Engineer: The surface this binder covers is mostly one helix of the target, an enamine/imine deaminase, with small alanines amid charged side chains. The binder is a helical miniprotein of 75 residues.

Target: MSIYRHKQGARLAEAVVSNGLIFLAGQVPENTDADARGQTENVLAQIDALLAELDSDKTKIVDVTIFLASLADYDAMNAAWDAWVPAGNVPARATVEAKLANPAWKVEIKLVAAR

Starting binder: GKSLRERSIEEARDLARRIQEQYRDFEGYLGAFFRVLARRILRSLEDNPEDAEEILARARRITERARRYFEELAQ

This is the structural model for those sequences.
Amino acid sequence: MSIYRHKQGARLAEAVVSNGLIFLAGQVPENTDADARGQTENVLAQIDALLAELDSDKTKIVDVTIFLASLADYDAMNAAWDAWVPAGNVPARATVEAKLANPAWKVEIKLVAAR
Amino acid sequence: GKSLRERSIEEARDLARRIQEQYRDFEGYLGAFFRVLARRILRSLEDNPEDAEEILARARRITERARRYFEELAQ
């Protein structure tokens, strides 16, 4: 029943593990000059790397929320997503428009995975 | 000589630098993944050098699995 806080800083941890579930902090792009497809690819790569650090992988993702700065980017985000998502192991997903904390971010993804 | 921690730091840095060079100009998801991986290795060493042995072991395992995965996709 322990809680493990991965990469804990002063305000947040990059991930928290509790009861066999991994809760990720919101993942935001590092390539802020890229278009929405490129920013989504970067975010998905960060998710893969972070889950791998926690001995998990994208086939174990159960719940995903995608925040887009603009719904005009919906198809571009899905182009990256559809190329990445594992067939047969798709997560529950919601996508909504939201004003993100950095105006250069076109996408942010929050998710929960099993360990 | 160097301690095990010091050697692990050097080896992990070398791994990250080789990944950066190898994948610097790769397009698409494969390039994105390995560039992210290299940045995360370097940041982990900067933030928690005391964990260098674990960082190196994990970095090697993740890199090997990812290279195998992408090689299989190319077949």
């Amino acid at each position: 029943m322990s809680i493990y806080r991965h990469k804990q800083g002063a305000r947040l941890a990059e991930a928290v593990v509790s009861n066999g579930l991994i809760f990720l902090a919101g993942q935001v792009p590092e390539n802020t000059d890229a278009d929405a497809r490129g920013q989504t690819e970067n975010v998905l790569a960060q998710i893969d790397a972070l889950l791998a650090e926690l001995d998990s992988d994208k086939t174990k993702i159960v719940d995903v929320t995608i925040f887009l700065a603009s719904l005009a980017d919906y198809d571009a985000m899905n182009a990256a997503w559809d190329a990445w998502v594992p067939a047969g192991n798709v997560p529950a997903r919601a996508t909504v428009e939201a004003k993100l904390a950095n105006p250069a971010w076109k996408v942010e993804i929050k998710l929960v995975a099993a360990r | 000589g160097k301690s095990l921690r010091e050697r692990s730091i050097e080896e992990a840095r070398d791994l990250a630098r080789r990944i950066q060079e190898q994948y610097r100009d790769f397009e698409g998801y494969l390039g994105a993944f390995f560039r992210v991986l290299a940045r995360r290795i370097l940041r982990s060493l900067e933030d928690n050098p005391e964990d260098a042995e674990e960082i190196l072991a994990r970095a090697r395992r993740i890199t090997e699995r990812a290279r195998r995965y992408f090689e299989e996709l190319a077949q």

How should I read the results?

Analyst: Every structure and change in binding here is computed, and none is measured. Each design makes replacements in the best binder so far, the reference, and is compared with it.

Engineer: Take Tyr29Phe with Val36Gly, both in binder helix 2. Tyr29 rests on target Leu44, Ala45 and Trp84, hydrogen bonding to Asp48, Trp84 and the Leu44 backbone. Val36 lies against target Ala45 and Gln46.

Analyst: The predicted loss is large, with no reliable binding position. Removing the hydroxyl and the valine side chain probably costs hydrogen bonds and packing.

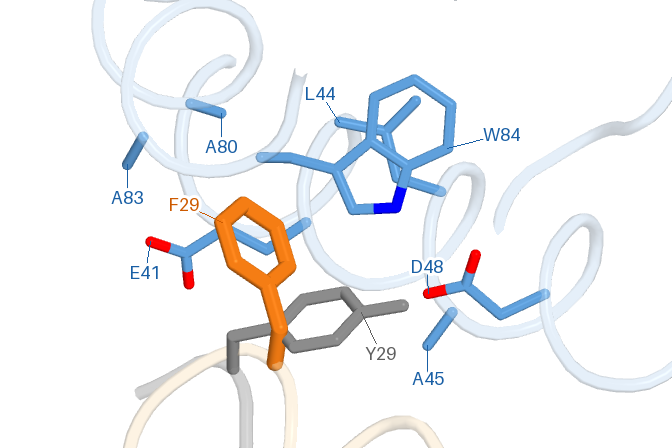
Tyr29Phe near target Leu44, Asp48 and Trp84, with the old side chain gray, the new one orange and target residues blue. Dashes in these pictures mark polar contacts in a single prediction; some don't hold up in repeat predictions, and the text doesn't count them.

Engineer: What about Phe33Ile with Arg40Lys? On the same helix, Phe33 covers target Asp48 and Ala49, while Arg40 touches target Leu50 and forms salt bridges with Glu14 and Glu53.

Analyst: Predicted affinity decreases sharply, and placement is uncertain. Lysine may not span two carboxylates as arginine can, and isoleucine lacks the ring's broad face.

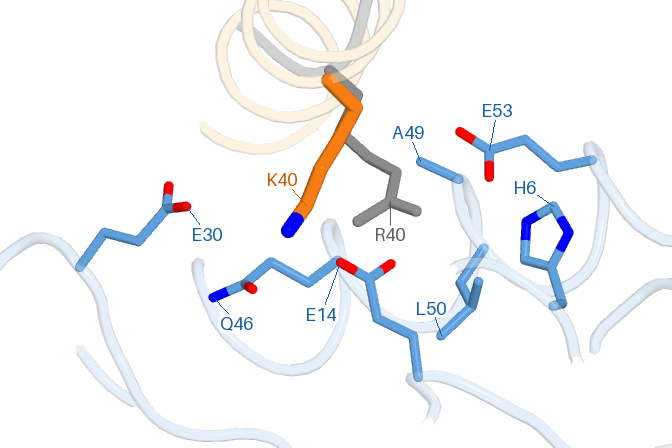
Arg40Lys, overlaid on the reference pose, near target Glu14, Leu50 and Glu53.

Engineer: And Val36Gly with Asn48Met? Val36 meets target Ala45 and Gln46, and Asn48, in a binder loop, grazes target Lys7.

Analyst: This is predicted to be very harmful, leaving no dependable pose. Glycine may open a gap and loosen the helix, though methionine could contribute.

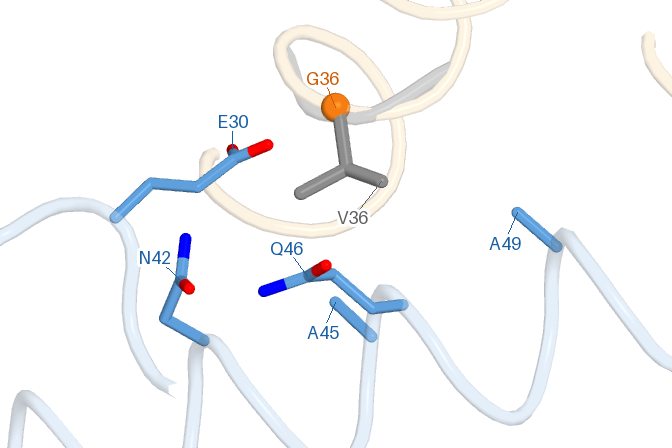
Val36Gly, overlaid on the reference pose, near target Ala45 and Gln46.

Engineer: Consider Phe26Ser with Ser44Asp. The binder's loop residue Phe26 has no lasting contact, and Ser44 in helix 2 hydrogen bonds to target Lys7.

Analyst: A large predicted gain makes this the reference. Binder Asp44 forms a salt bridge with target Lys7, plausibly outweighing repulsion from target Glu53, while Ser26 stays out of contact. Binder Tyr29 adds a hydrogen bond to the target's Ala45 backbone, and binder Arg43 pairs with target Glu30. Binder Arg58 loses its bond to the target's Glu53 backbone and sits near the like charge of Lys7. Neither replacement can claim sole credit.

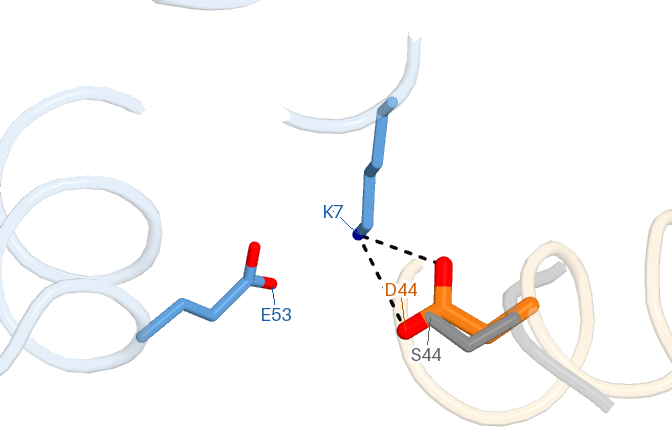
Ser44Asp beside target Lys7 and Glu53.

Engineer: How does Phe33Arg with Asp44Leu fare? Phe33 lies over target Asp48 and Ala49, and Asp44 pairs with target Lys7.

Analyst: Predicted affinity decreases greatly, and the fit becomes unclear. Leucine cannot keep the salt bridge, and arginine may pack less well than the ring.

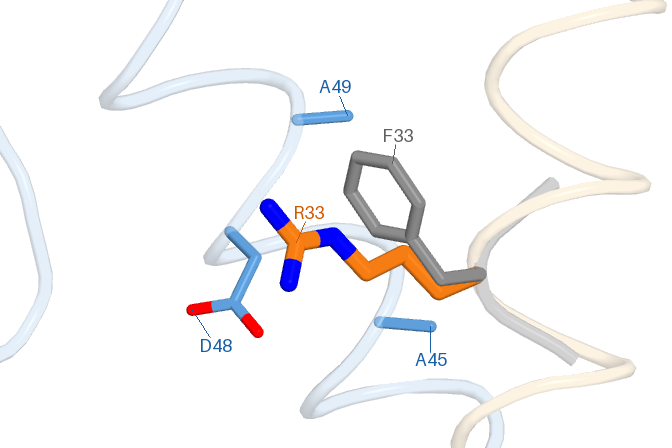
Phe33Arg near target Ala45, Asp48 and Ala49.

Engineer: Next is Arg39Ala with Arg65Ala. Arg39 bridges to target Glu30, while Arg65 in binder helix 3 has no regular partner.

Analyst: They bring a large predicted loss, without a trustworthy pose. Losing a salt bridge and two positive charges probably weakens attraction to this acidic surface.

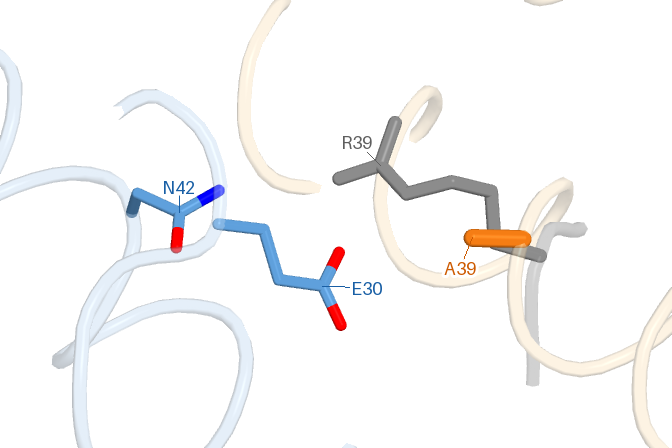
Arg39Ala near target Glu30 and Asn42.

Engineer: What of Val36Ser with Arg58Glu? Val36 contacts target Ala45 and Gln46, and Arg58 in helix 3 leans on target Glu53 near Lys7.

Analyst: The pair is predicted to be strongly harmful, and the contacts are unresolved. Serine offers less nonpolar surface, and glutamate may repel target Glu53.

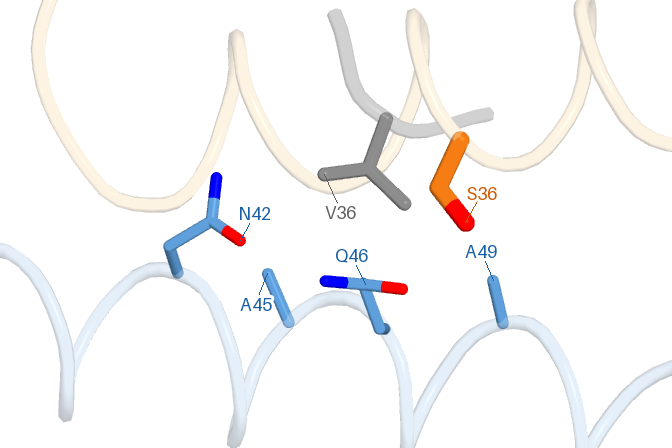
Val36Ser near target Ala45 and Gln46.

Engineer: And Ala32Gly with Arg61Gln? In this reference, Ala32 in helix 2 only brushes target Ala45, as Arg61 in helix 3 does target Asp55.

Analyst: Predicted affinity decreases steeply. Both light contacts persist, and binder Arg58 even leaves target Lys7 for a salt bridge with Asp55, so contacts don't explain it. Glycine may destabilize the helix.

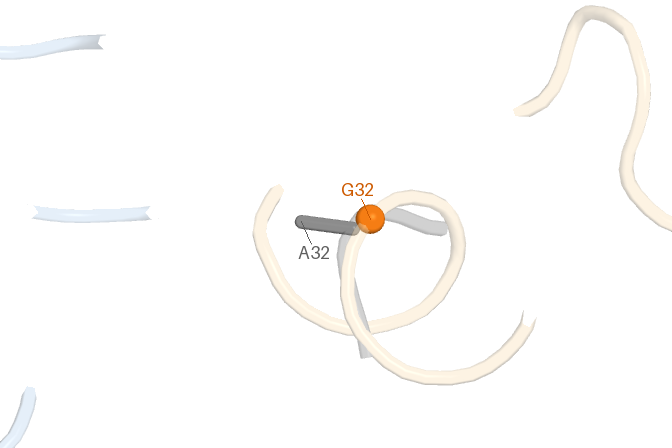
Ala32Gly, with no target residue close enough to draw.

Engineer: Suppose Tyr29Phe comes with Arg61Val. Tyr29 bonds to target Asp48, Trp84 and the Leu44 and Ala45 backbones, and Arg61 skims target Asp55.

Analyst: The predicted loss is large. Phe29 packs against target Glu41, Leu44, Ala83 and Trp84 without those hydrogen bonds, and Val61 has no stable contact. The missing hydroxyl is the likelier cause.

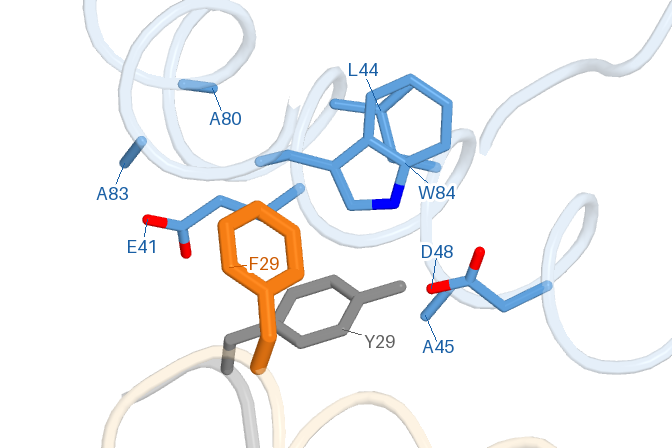
Tyr29Phe near target Glu41, Leu44, Ala83 and Trp84.

Engineer: What about Tyr29Gln with Arg58Ser? Tyr29 holds that same network, and Arg58 rests on target Glu53.

Analyst: They are predicted to be very harmful. Gln29 touches target Trp84 and bonds instead to target Lys58 and the Ala83 backbone. Ser58 disengages, and binder Arg43 loses target Glu30. A polar group alone seemingly cannot reproduce tyrosine's reach and shape.

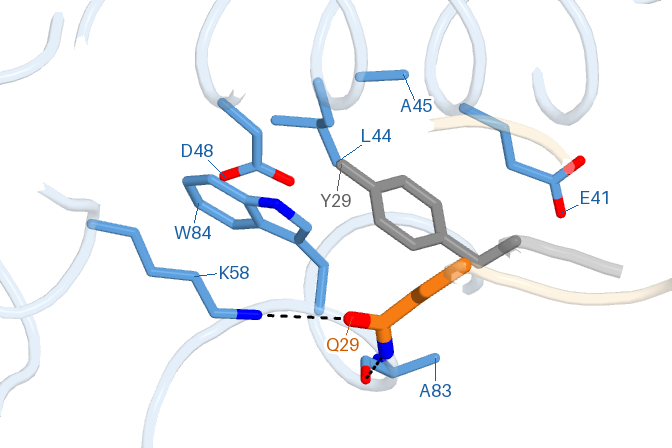
Tyr29Gln near target Lys58, Ala83 and Trp84.

Engineer: And Tyr29Phe with Asp44Tyr, at the tyrosine network and the salt bridge to target Lys7?

Analyst: Predicted affinity decreases sharply. Phe29 again packs without hydrogen bonding. Binder Tyr44 lies against target Lys7 and Glu53 and bonds to Glu14 and Glu53, and binder Arg40 no longer crowds target Lys7. Apparently this cannot repay the lost hydroxyl and charge pair.

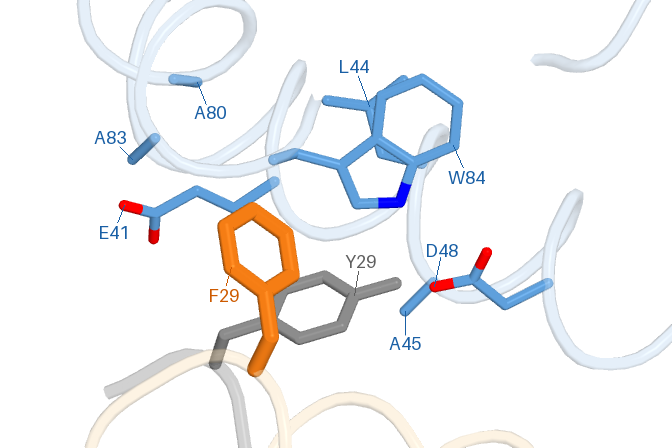
Tyr29Phe near target Leu44, Asp48 and Trp84.

Engineer: Take Val36Ala with Arg61His. Val36 sits on target Ala45 and Gln46, and Arg61 just reaches target Asp55.

Analyst: There is a large predicted loss and no convincing pose. Alanine may be too small, like glycine and serine, although each came with a second replacement.

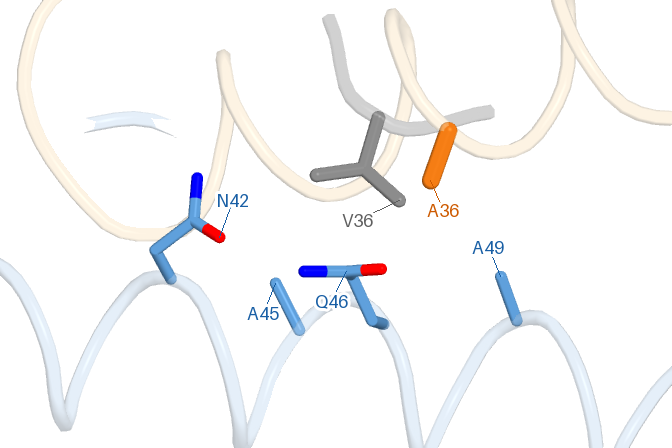
Val36Ala near target Ala45 and Gln46.

Engineer: How about Arg39His with Tyr69Gln? Arg39 pairs with target Glu30, and Tyr69 in helix 3 grazes target Lys58.

Analyst: This is predicted to be harmful. His39 hardly reaches target Glu30, and Gln69 has no lasting contact. Histidine, shorter and mostly neutral, probably cannot sustain the salt bridge.

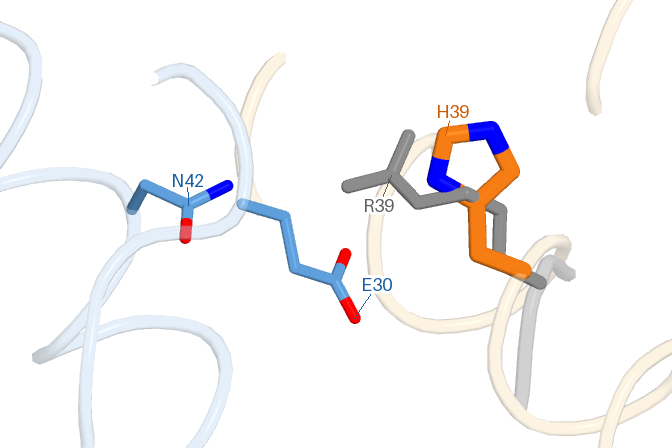
Arg39His near target Glu30 and Asn42.

Engineer: Consider Ile62Asp with Leu73Ala in helix 3. Ile62 nestles against target Ala52 and Glu53, while Leu73 has no consistent partner.

Analyst: Predicted affinity decreases greatly, and the binding position is uncertain. Aspartate likely trades nonpolar packing for repulsion from target Glu53.

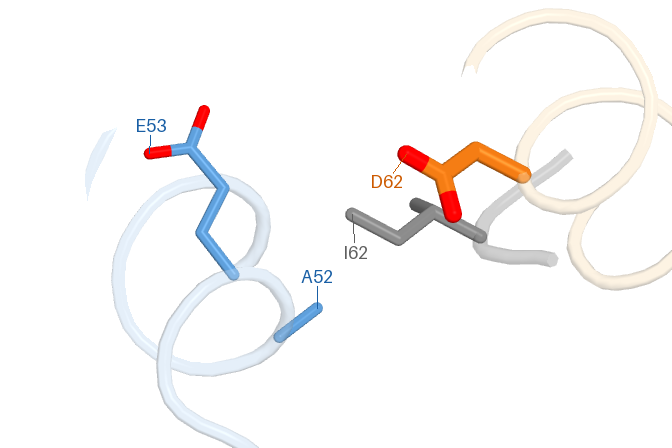
Ile62Asp beside target Ala52 and Glu53.

Engineer: What about Leu30Glu in helix 2 with Asn48Glu in the loop? Neither binder residue keeps contact with the target in this reference.

Analyst: The pair is predicted to be helpful, and this design becomes the reference. Neither glutamate makes a stable contact, so the interface offers no direct explanation. An effect on the binder's own fold is possible.

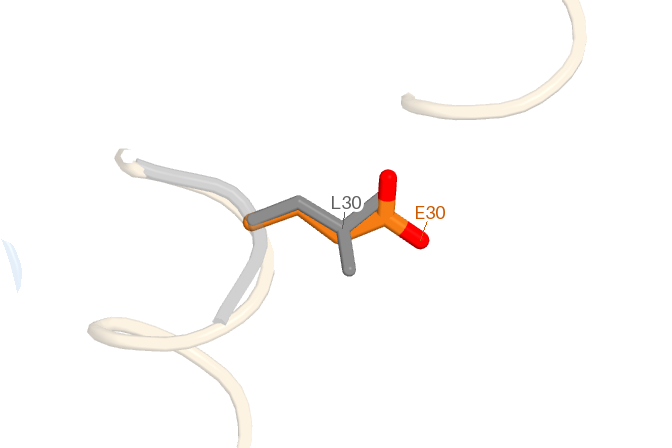
Leu30Glu, with no target residue near enough to show.

Engineer: Then Arg40His with Tyr69Asp? Arg40 bridges target Glu14 and Glu53 and touches Leu50, close to Lys7. Tyr69 now hydrogen bonds to target Lys58.

Analyst: The result is a predicted loss. His40 bonds to target Glu30 and touches Gln46, while Asp69 loses contact. Those new interactions seem a poor exchange for two salt bridges.

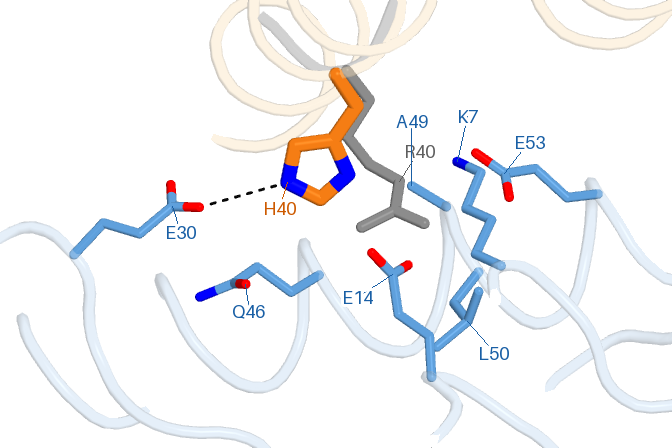
Arg40His near target Glu14, Glu30, Gln46 and Glu53.

Engineer: And Tyr29Phe with Ile62His? Tyr29 has its network around target Asp48 and Trp84, and Ile62 covers target Ala52 and Glu53.

Analyst: Predicted affinity decreases steeply, with no reliable placement. The absent hydroxyl and a polar ring at a packing position may both matter.

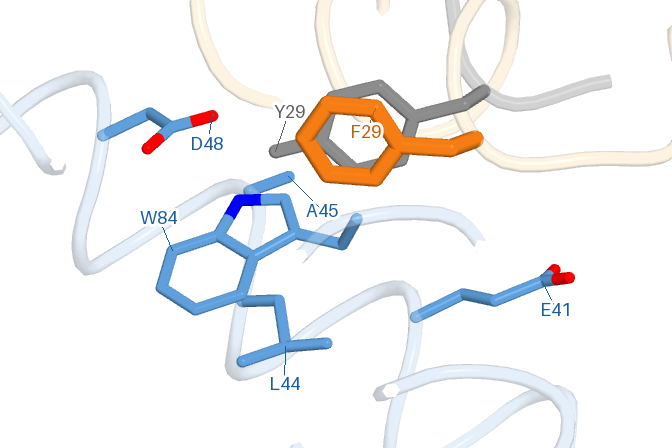
Tyr29Phe near target Leu44, Ala45, Asp48 and Trp84.

Engineer: What of Arg40Asn with Ile62Leu? Arg40 spans target Glu14 and Glu53, and Ile62 meets target Ala52 and Glu53.

Analyst: They are predicted to be strongly harmful. Asn40 only brushes target Ala49 and Glu53, and Leu62 loses contact. Binder Arg39 gains a hydrogen bond to target Gln46, but binder Tyr29 loses those to target Leu44, Ala45 and Trp84, suggesting the whole interface shifts.

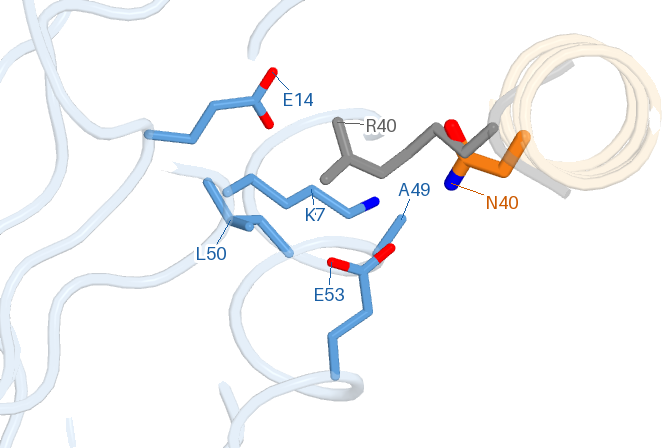
Arg40Asn near target Glu14, Ala49 and Glu53.

Engineer: Which design is best overall?

Analyst: The one carrying Phe26Ser, Leu30Glu, Ser44Asp and Asn48Glu, with a large predicted gain over the start and a confidently modelled interface.

Final binder: GKSLRERSIEEARDLARRIQEQYRDSEGYEGAFFRVLARRILRDLEDEPEDAEEILARARRITERARRYFEELAQ

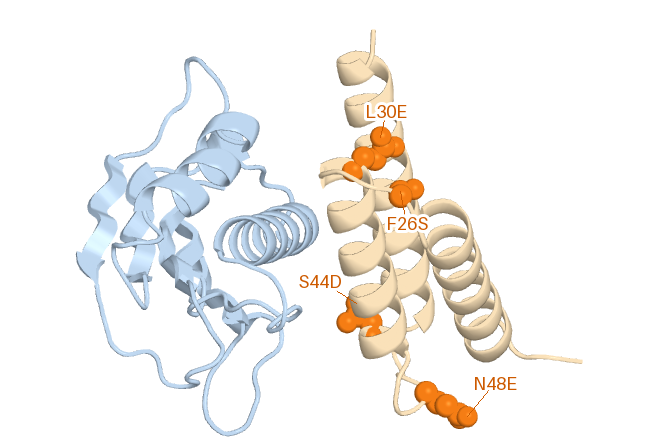
The final complex, with the target pale blue, the binder pale orange and side chains that differ from the start as orange spheres.

Engineer: So what does this target want from a binder?

Analyst: Replacements come in pairs here, so individual roles are inferred. The predictions favor tyrosine at binder position 29, with a ring for packing and a hydroxyl for bonding around target Leu44, Asp48 and Trp84. They favor nonpolar Phe33, Val36 and Ile62 over the target helix's alanines.

Around that core they favor complementary charges: binder Arg40 for target Glu14 and Glu53, binder Arg39 and Arg43 for target Glu30, and binder Asp44 for target Lys7. Binder Arg58, Arg61 and Tyr69 add contacts with target Glu53, Asp55 and Lys58, respectively. The predictions argue against removing the Tyr29 hydroxyl, shrinking Val36, shortening the interface arginines, putting glycine in helix 2, or making the packing positions polar.